Designing a minibinder against a bacterial YdhG-like domain-containing protein

This site on a bacterial YdhG-like domain-containing protein poses a mixed chemical problem. It presents a tryptophan ring, a cluster of positive charges and a polar loop, and a 65-residue binder has to meet them all with one small surface.

Target sequence: MKPFTDPQVHAVYDGYPQEIRNKLLSLRELIFEVAASLEGVGDLEEALKWGEPAYLTSQTKSGTTIRLTWKPSEPNSYAMLFHCQTNLVATFRERYPEDLEFQGNRAIVFQRDSAVPVDKLSECVASALLYHQNKNLDRFR

Starting binder: GMSYWSKKSLKLKRKIKSVIKKSGNKKLLKEFDELIKDMNSEGVNYNESFFTEVIDFFAYVLKNL

Modelled complex:
């Protein structure tokens, strides 16, 4: 497991109910694993953005921020959030309409009792982590 | 004329700022300014998702007053 370097982020994960915490820790691990597998992403910054764990390509600026969230008001679901002004979620919905559940134009939603489709989610994470790099590479076509 | 989501978002942003200023919490005020800057960083589009971000931030503010 990627060690925590920000004690405030660590405390937020520790505050989740245990089953939800384990699910969100698995998504956290996936984000770091995808980042490590990609050229041009670099080391991610892990921080809190408005009380939620956030993963930023601060070193390279290759992508846009991913956040993870859970709300007590919706205790049986958790989510991965993408920047609401990008086309990421609209693109994911078009590509994976049967594999992933979405909310609005910013969220992939996971149900507590459902398996995560790791391969497809990894592609979504990669798209976010390379969001700006991919826009620059469009000129290579 | 302002769109439906632009009107809702502007009204909510004013409310949030008023609540934070009344509380005297300088950290929350800085976080509010950072939220607005971040949300505009990929372009300015006052849509439903923009409004949802502002709603979620308001819930965060209320928990941290």
């Amino acid at each position: 497991m990627k060690p925590f370097t920000d004690p405030q982020v660590h405390a937020v994960y520790d505050g989740y109910p245990q089953e939800i915490r384990n699910k969100l820790l698995s998504l956290r691990e996936l984000i770091f694993e995808v980042a490590a597998s990609l050229e041009g992403v670099g080391d991610l910054e892990e921080a809190l953005k408005w009380g939620e764990p956030a993963y930023l390509t601060s070193q390279t600026k290759s992508g846009t921020t991913i956040r993870l969230t859970w709300k007590p008001s919706e205790p049986n679901s958790y989510a991965m959030l993408f920047h609401c002004q990008t086309n990421l979620v609209a693109t994911f919905r078009e590509r994976y309409p049967e594999d992933l559940e979405f909310q609005g134009n910013r969220a992939i939603v996971f149900q507590r009792d459902s398996a995560v489709p790791v391969d497809k989610l990894s592609e979504c994470v990669a798209s976010a982590l390379l969001y700006h790099q991919n826009k620059n590479l469009d000129r290579f076509r | 004329g302002m769109s439906y989501w632009s009107k809702k978002s502007l009204k909510l942003k004013r409310k949030i700022k008023s609540v934070i200023k009344k509380s005297g919490n300088k950290k929350l005020l800085k976080e509010f300014d950072e939220l607005i800057k971040d949300m505009n960083s990929e372009g300015v589009n006052y849509n439903e998702s923009f409004f949802t971000e502002v709603i979620d931030f308001f819930a965060y503010v209320l928990k941290n007053l």

All structures and outcomes here are computed predictions, and none is a laboratory measurement.

At the start, binder Leu35 and Asp38 in helix 2, with Phe57 and Tyr60 in helix 3, lie against target Trp50. Binder Glu53 and Asp56 face the positive cluster, while the loop between these helices meets target His83 to Thr86. Each candidate is compared with the reference, the best design so far.

1. The first candidate swaps binder Asn47 to Leu and Asp56 to Gln, and predicted binding is much weaker. In the reference, loop residue Asn47 grazes target Cys84 and Gln85, while Asp56 forms salt bridges with target Lys71 and Arg106. The candidate cannot be placed reliably, so its contacts are unknown. Losing the charge is a plausible cause, but either swap could be responsible.

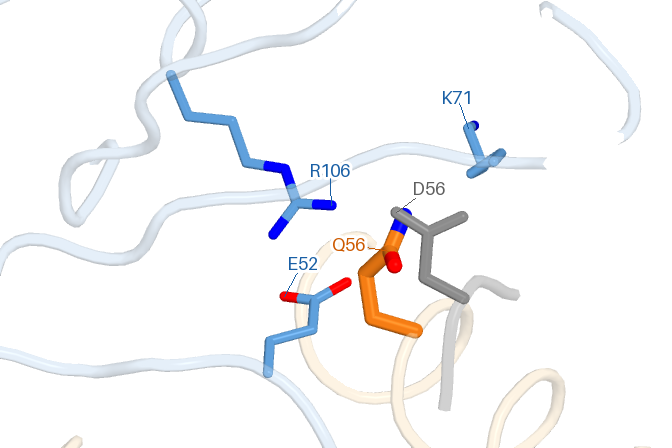
Binder Asp56 to Gln, with the old side chain gray, the new one orange and target Glu52, Lys71 and Arg106 blue. Dashes in these pictures mark polar contacts in a single prediction; the text follows the consensus of the predictions, so the two can differ.

2. Swapping binder Glu34 to Asp in helix 2 gives a large predicted loss. Glu34 only brushes target Trp50, and no dependable complex emerges for the candidate, so contacts do not explain the result. Aspartate keeps the charge but favors helices less, which may matter here.

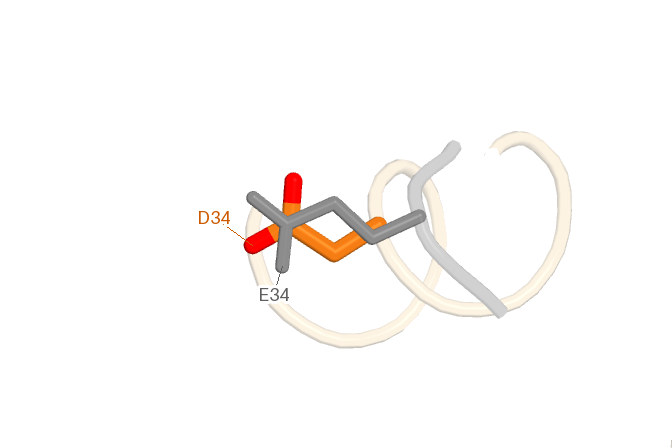
Binder Glu34 to Asp, with no target residue near enough to draw.

3. With binder Gly43 to Arg and Glu53 to His, predicted binding is sharply reduced. Gly43 in the loop lies at the edge of target Gln85, and Glu53 in helix 3 pairs with target Arg67 and Arg106. The new arrangement is uncertain. Both swaps shift the binder toward positive charge, which may suit this basic site poorly.

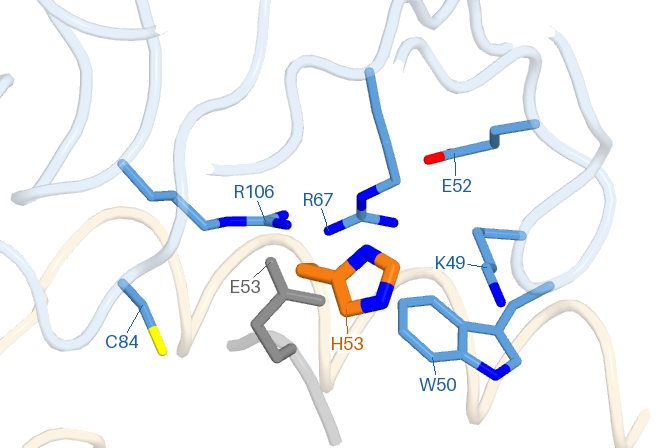
Binder Glu53 to His, overlaid on the reference pose near target Trp50, Arg67 and Arg106.

4. Binder Phe50 to Tyr, in helix 3, makes predicted binding stronger. Either ring makes only slight contact with target Cys84 and Gln85. Binder Ser49 now rests against target Cys84 but loses its hydrogen bond to the backbone of target Asn105, and binder Glu42 stops packing against target Thr86. The added hydroxyl may suit the polar surroundings, though the contacts give no clear explanation. Tyr50 is carried into the new reference.

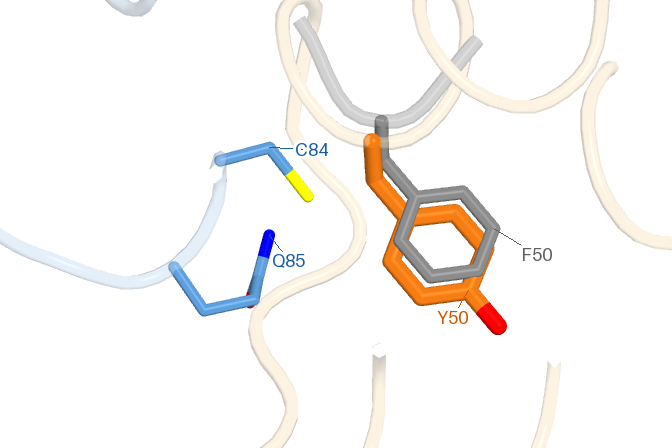
Binder Phe50 to Tyr beside target Cys84 and Gln85.

5. Changing binder Asn47 to His greatly weakens predicted binding. The asparagine lightly touches target Cys84 and Gln85, and the histidine's position cannot be trusted. A ring may fit this loop less well than a small amide does.

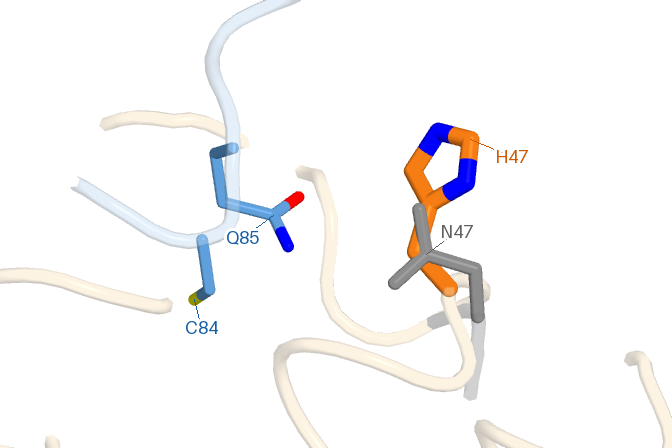
Binder Asn47 to His, overlaid on the reference pose beside target Cys84 and Gln85.

6. This candidate combines binder Asp38 to Tyr with Glu53 to Tyr, at a large predicted loss. In the reference, Asp38 has a backbone hydrogen bond with target His83, and Glu53 forms salt bridges with target Arg67 and Arg106. No reliable complex is modelled after the swaps. Trading acids for aromatic rings removes charge and adds bulk, and either effect could contribute.

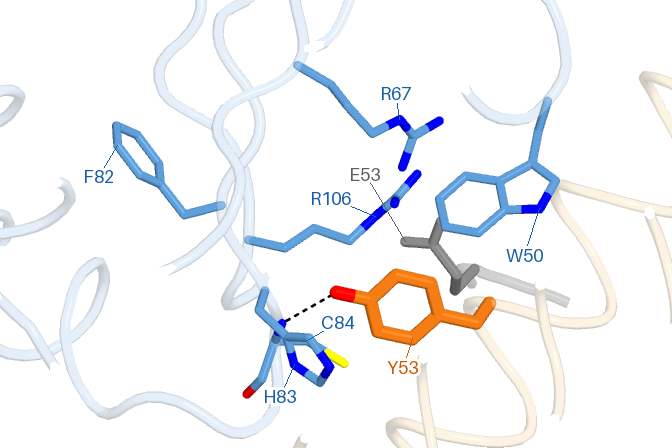
Binder Glu53 to Tyr among target Trp50, Arg67, His83 and Arg106.

7. Binder Tyr50 to Ser and Phe57 to Trp together leave predicted binding far weaker. Binder Tyr50 skims target Cys84 and Gln85, and binder Phe57 leans on target Trp50, but their replacements have no trustworthy placement. Shrinking one side chain while enlarging another may upset the packing of helix 3.

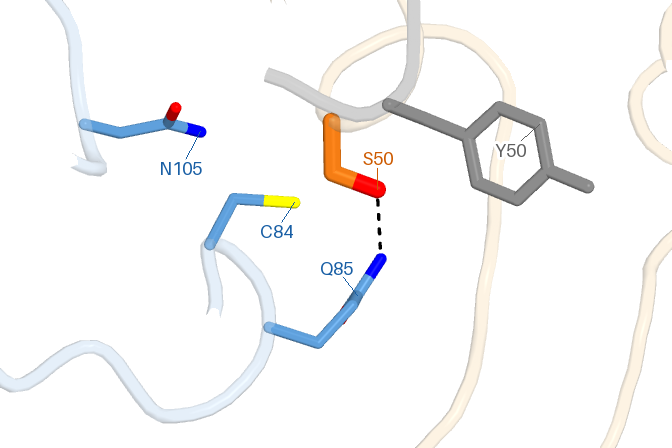
Binder Tyr50 to Ser near target Cys84, Gln85 and Asn105.

8. For binder Asn47 to Tyr, predicted binding is greatly reduced. Light contact with target Cys84 and Gln85 gives way to an unresolved interface. Taken with histidine and, less directly, leucine, this suggests that the loop depends on asparagine's compact polar group or its backbone preferences.

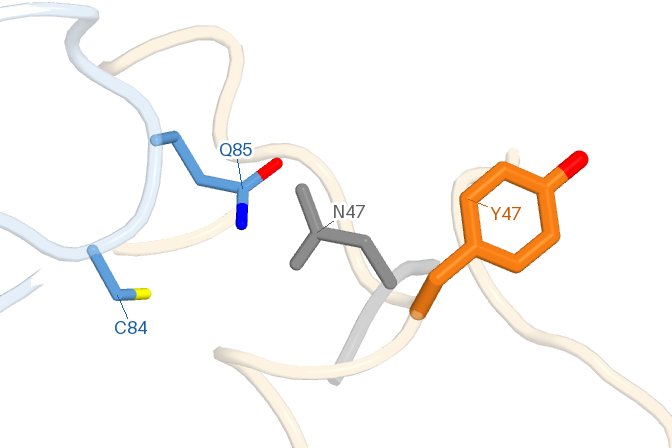
Binder Asn47 to Tyr, overlaid on the reference pose next to target Cys84 and Gln85.

9. Swapping binder Asp56 to Glu leaves predicted binding essentially unchanged. The longer acid keeps the salt bridge with target Lys71 but loses the one with Arg106. Binder Thr52 now packs against target Arg106 and binder Glu42 against target Thr86, while binder Ser49 loses its packing with target Cys84. These shifts appear to balance, and the reference keeps Asp56.

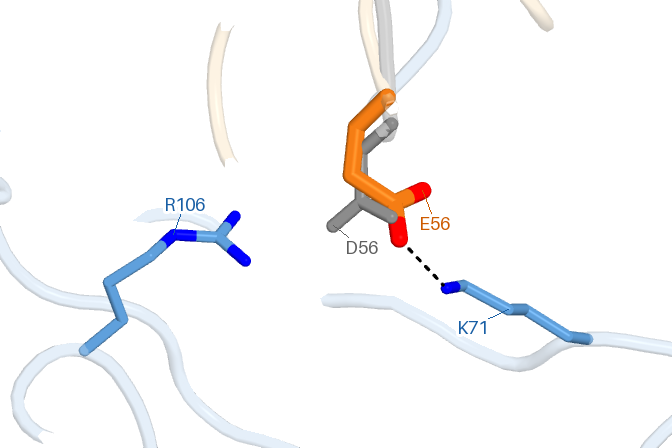
Binder Asp56 to Glu with target Lys71 and Arg106.

10. Binder Gly43 to Leu brings a steep predicted loss. The glycine hardly reaches target Gln85, and the candidate's placement is uncertain, so contacts say little. Glycine permits backbone angles that are costly for other residues, and the loop may need that freedom.

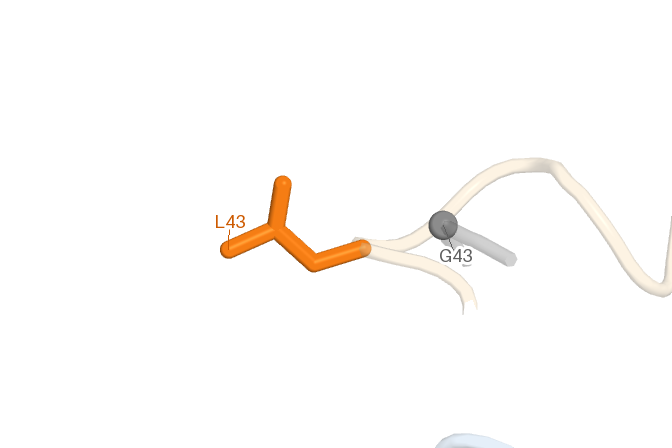
Binder Gly43 to Leu, with no target residue within drawing distance.

11. With binder Met39 to Leu in helix 2, predicted binding is improved. Both side chains only graze target His83, Cys84 and Gln85, and the new contacts appear nearby. Binder Glu42 again packs against target Thr86, and binder Ser49 settles against target Asn105 and regains the hydrogen bond to its backbone. The less flexible leucine may help position the neighboring loop. Leu39 joins Tyr50 in the reference.

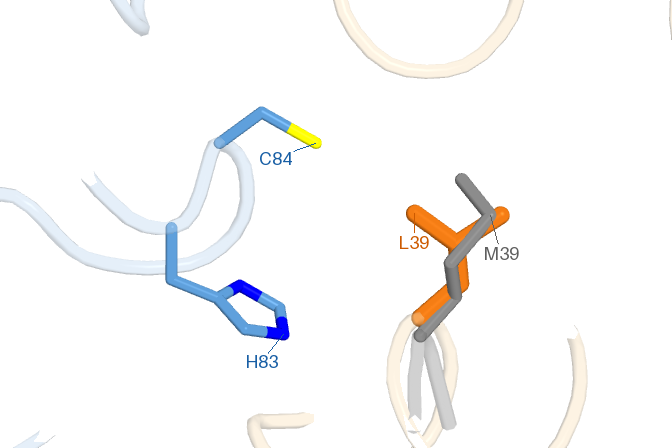
Binder Met39 to Leu near target His83 and Cys84.

12. Pairing binder Gly43 to Met with Glu53 to Trp makes predicted binding much weaker. Reference Gly43 brushes target Gln85, while Glu53 pairs with target Arg67 and Arg106 and also packs against the latter. The candidate's contacts cannot be assigned. Tryptophan cannot form salt bridges, and methionine may restrict the loop, but the effects are not separated.

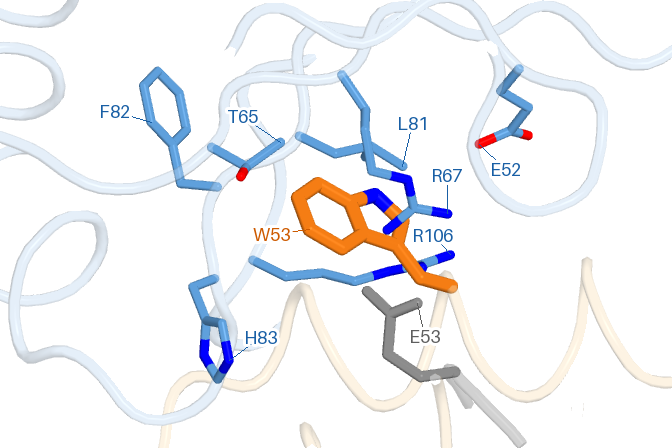
Binder Glu53 to Trp, overlaid on the reference pose near target Arg67, His83 and Arg106.

13. Binder Tyr50 to Phe and Glu53 to Asp produce a large predicted loss. Tyr50 borders target Cys84 and Gln85, Glu53 reaches target Arg67 and Arg106, and the altered binder finds no convincing position. The shorter acid may fall short of the arginines. However, the other swap reverses the predicted gain of candidate 4, so aspartate cannot take all the blame.

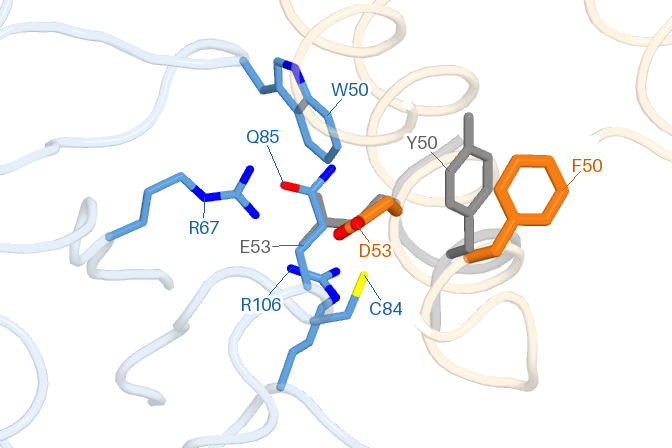
Binder Glu53 to Asp and Tyr50 to Phe with target Trp50, Arg67, Cys84, Gln85 and Arg106.

14. After binder Phe57 to Met and Tyr60 to Val, predicted binding is severely reduced. Both original rings lie against target Trp50, and Tyr60 also covers target Gly51. The new interface is too uncertain to read. Since the replacements are hydrophobic too, ring size or shape probably matters at one or both positions.

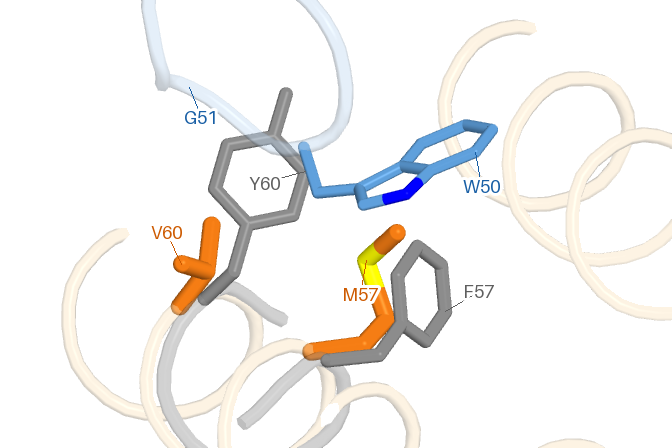
Binder Phe57 to Met and Tyr60 to Val, overlaid on the reference pose beside target Trp50 and Gly51.

15. Changing binder Leu35 to Ile makes predicted binding far weaker. Both residues pack against target Trp50, although binder Glu34 loses its packing on that ring. Hydrogen bonds even appear from binder Leu39 (a backbone bond) and Ser41 to target His83, and from binder Glu42 to target Thr64. These contacts do not explain so large a loss. Isoleucine branches close to the backbone, which may suit helix 2 poorly.

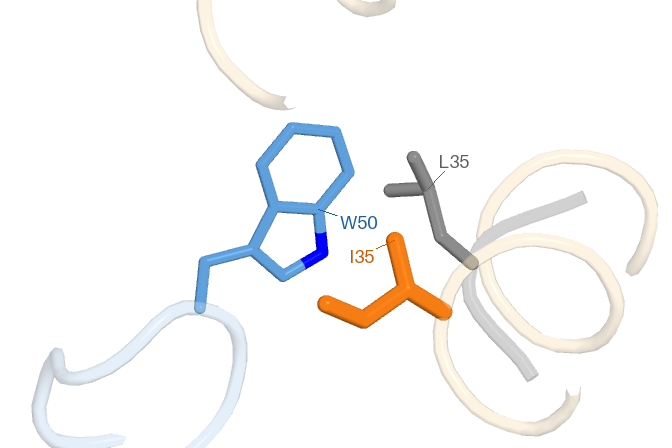
Binder Leu35 to Ile beside target Trp50.

16. Binder Asp38 to Pro results in a large predicted loss. Asp38 has a backbone hydrogen bond with target His83, whereas the candidate yields no dependable complex. Proline lacks an amide hydrogen and constrains the chain, so it may distort this part of helix 2.

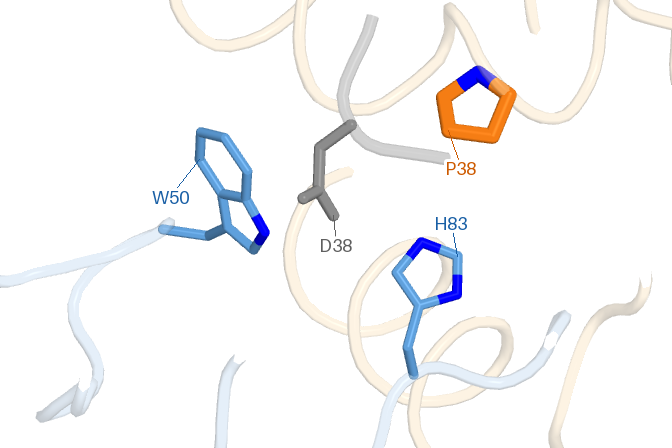
Binder Asp38 to Pro, overlaid on the reference pose near target Trp50 and His83.

17. Combining binder Leu35 to Phe with Val44 to Pro gives a predicted gain. Phe35 lies against target Trp50 as leucine does, and Pro44 in the loop, like valine, only skims target Gln85. Binder Asp38 gains packing against target Trp50, and hydrogen bonds form from binder Ser41 to target His83 and from binder Glu42 to target Thr64. The aromatic ring may fit the tryptophan better, or proline may steady the loop, but neither swap is tested alone. Both are kept.

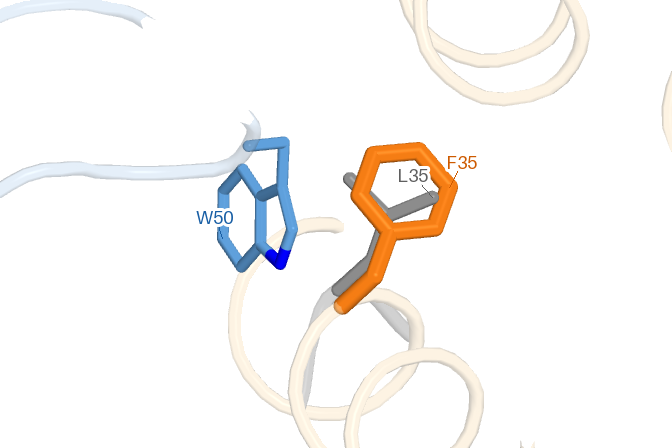
Binder Leu35 to Phe next to target Trp50.

Candidate 17 is the best overall, with predicted binding much stronger than that of the start. It carries Leu35 to Phe, Met39 to Leu, Val44 to Pro and Phe50 to Tyr, and its interface is modelled with confidence.

Final binder: GMSYWSKKSLKLKRKIKSVIKKSGNKKLLKEFDEFIKDLNSEGPNYNESYFTEVIDFFAYVLKNL

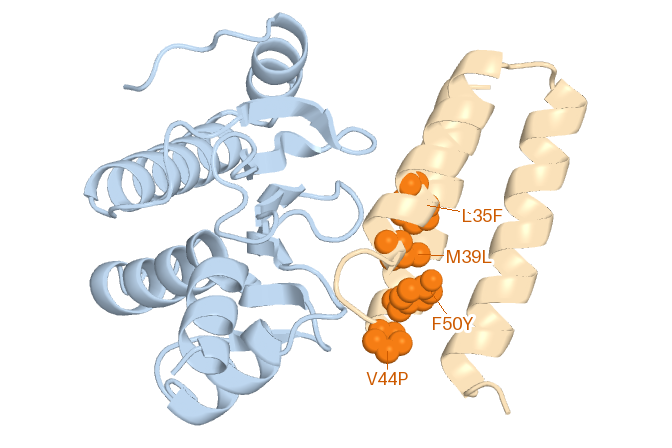
The final complex, with the target pale blue, the binder pale orange and the side chains that differ from the start as orange spheres.

Around target Trp50, the predictions favor aromatic side chains at binder positions 35, 57 and 60, with Asp38 alongside. Opposite target Arg67, Lys71 and Arg106, they favor acids: glutamate at binder position 53, and either aspartate or glutamate at 56. The case for Phe35, Glu53, Phe57 and Tyr60 rests on modelled contacts and paired swaps, so their individual contributions remain uncertain.

Along target His83 to Thr86, the predictions favor a binder loop that offers hydrogen bonds, through Ser41, Glu42 and Asn47 and through backbone bonds at Gly43 and Asn45. Binder Leu39 and Tyr50 flank this loop, and each improves predicted binding, while binder Ser49 ties the start of helix 3 to target Asn105.

In the binder, the predictions argue against removing the acids that face the positive cluster, adding bulk at Gly43 or Asn47, and shrinking Phe57 and Tyr60 together. They also disfavor the poorer helix formers tried in helix 2: aspartate at 34, isoleucine at 35 and proline at 38. Even residues with little direct contact deserve care, probably because they hold the contacting groups in place.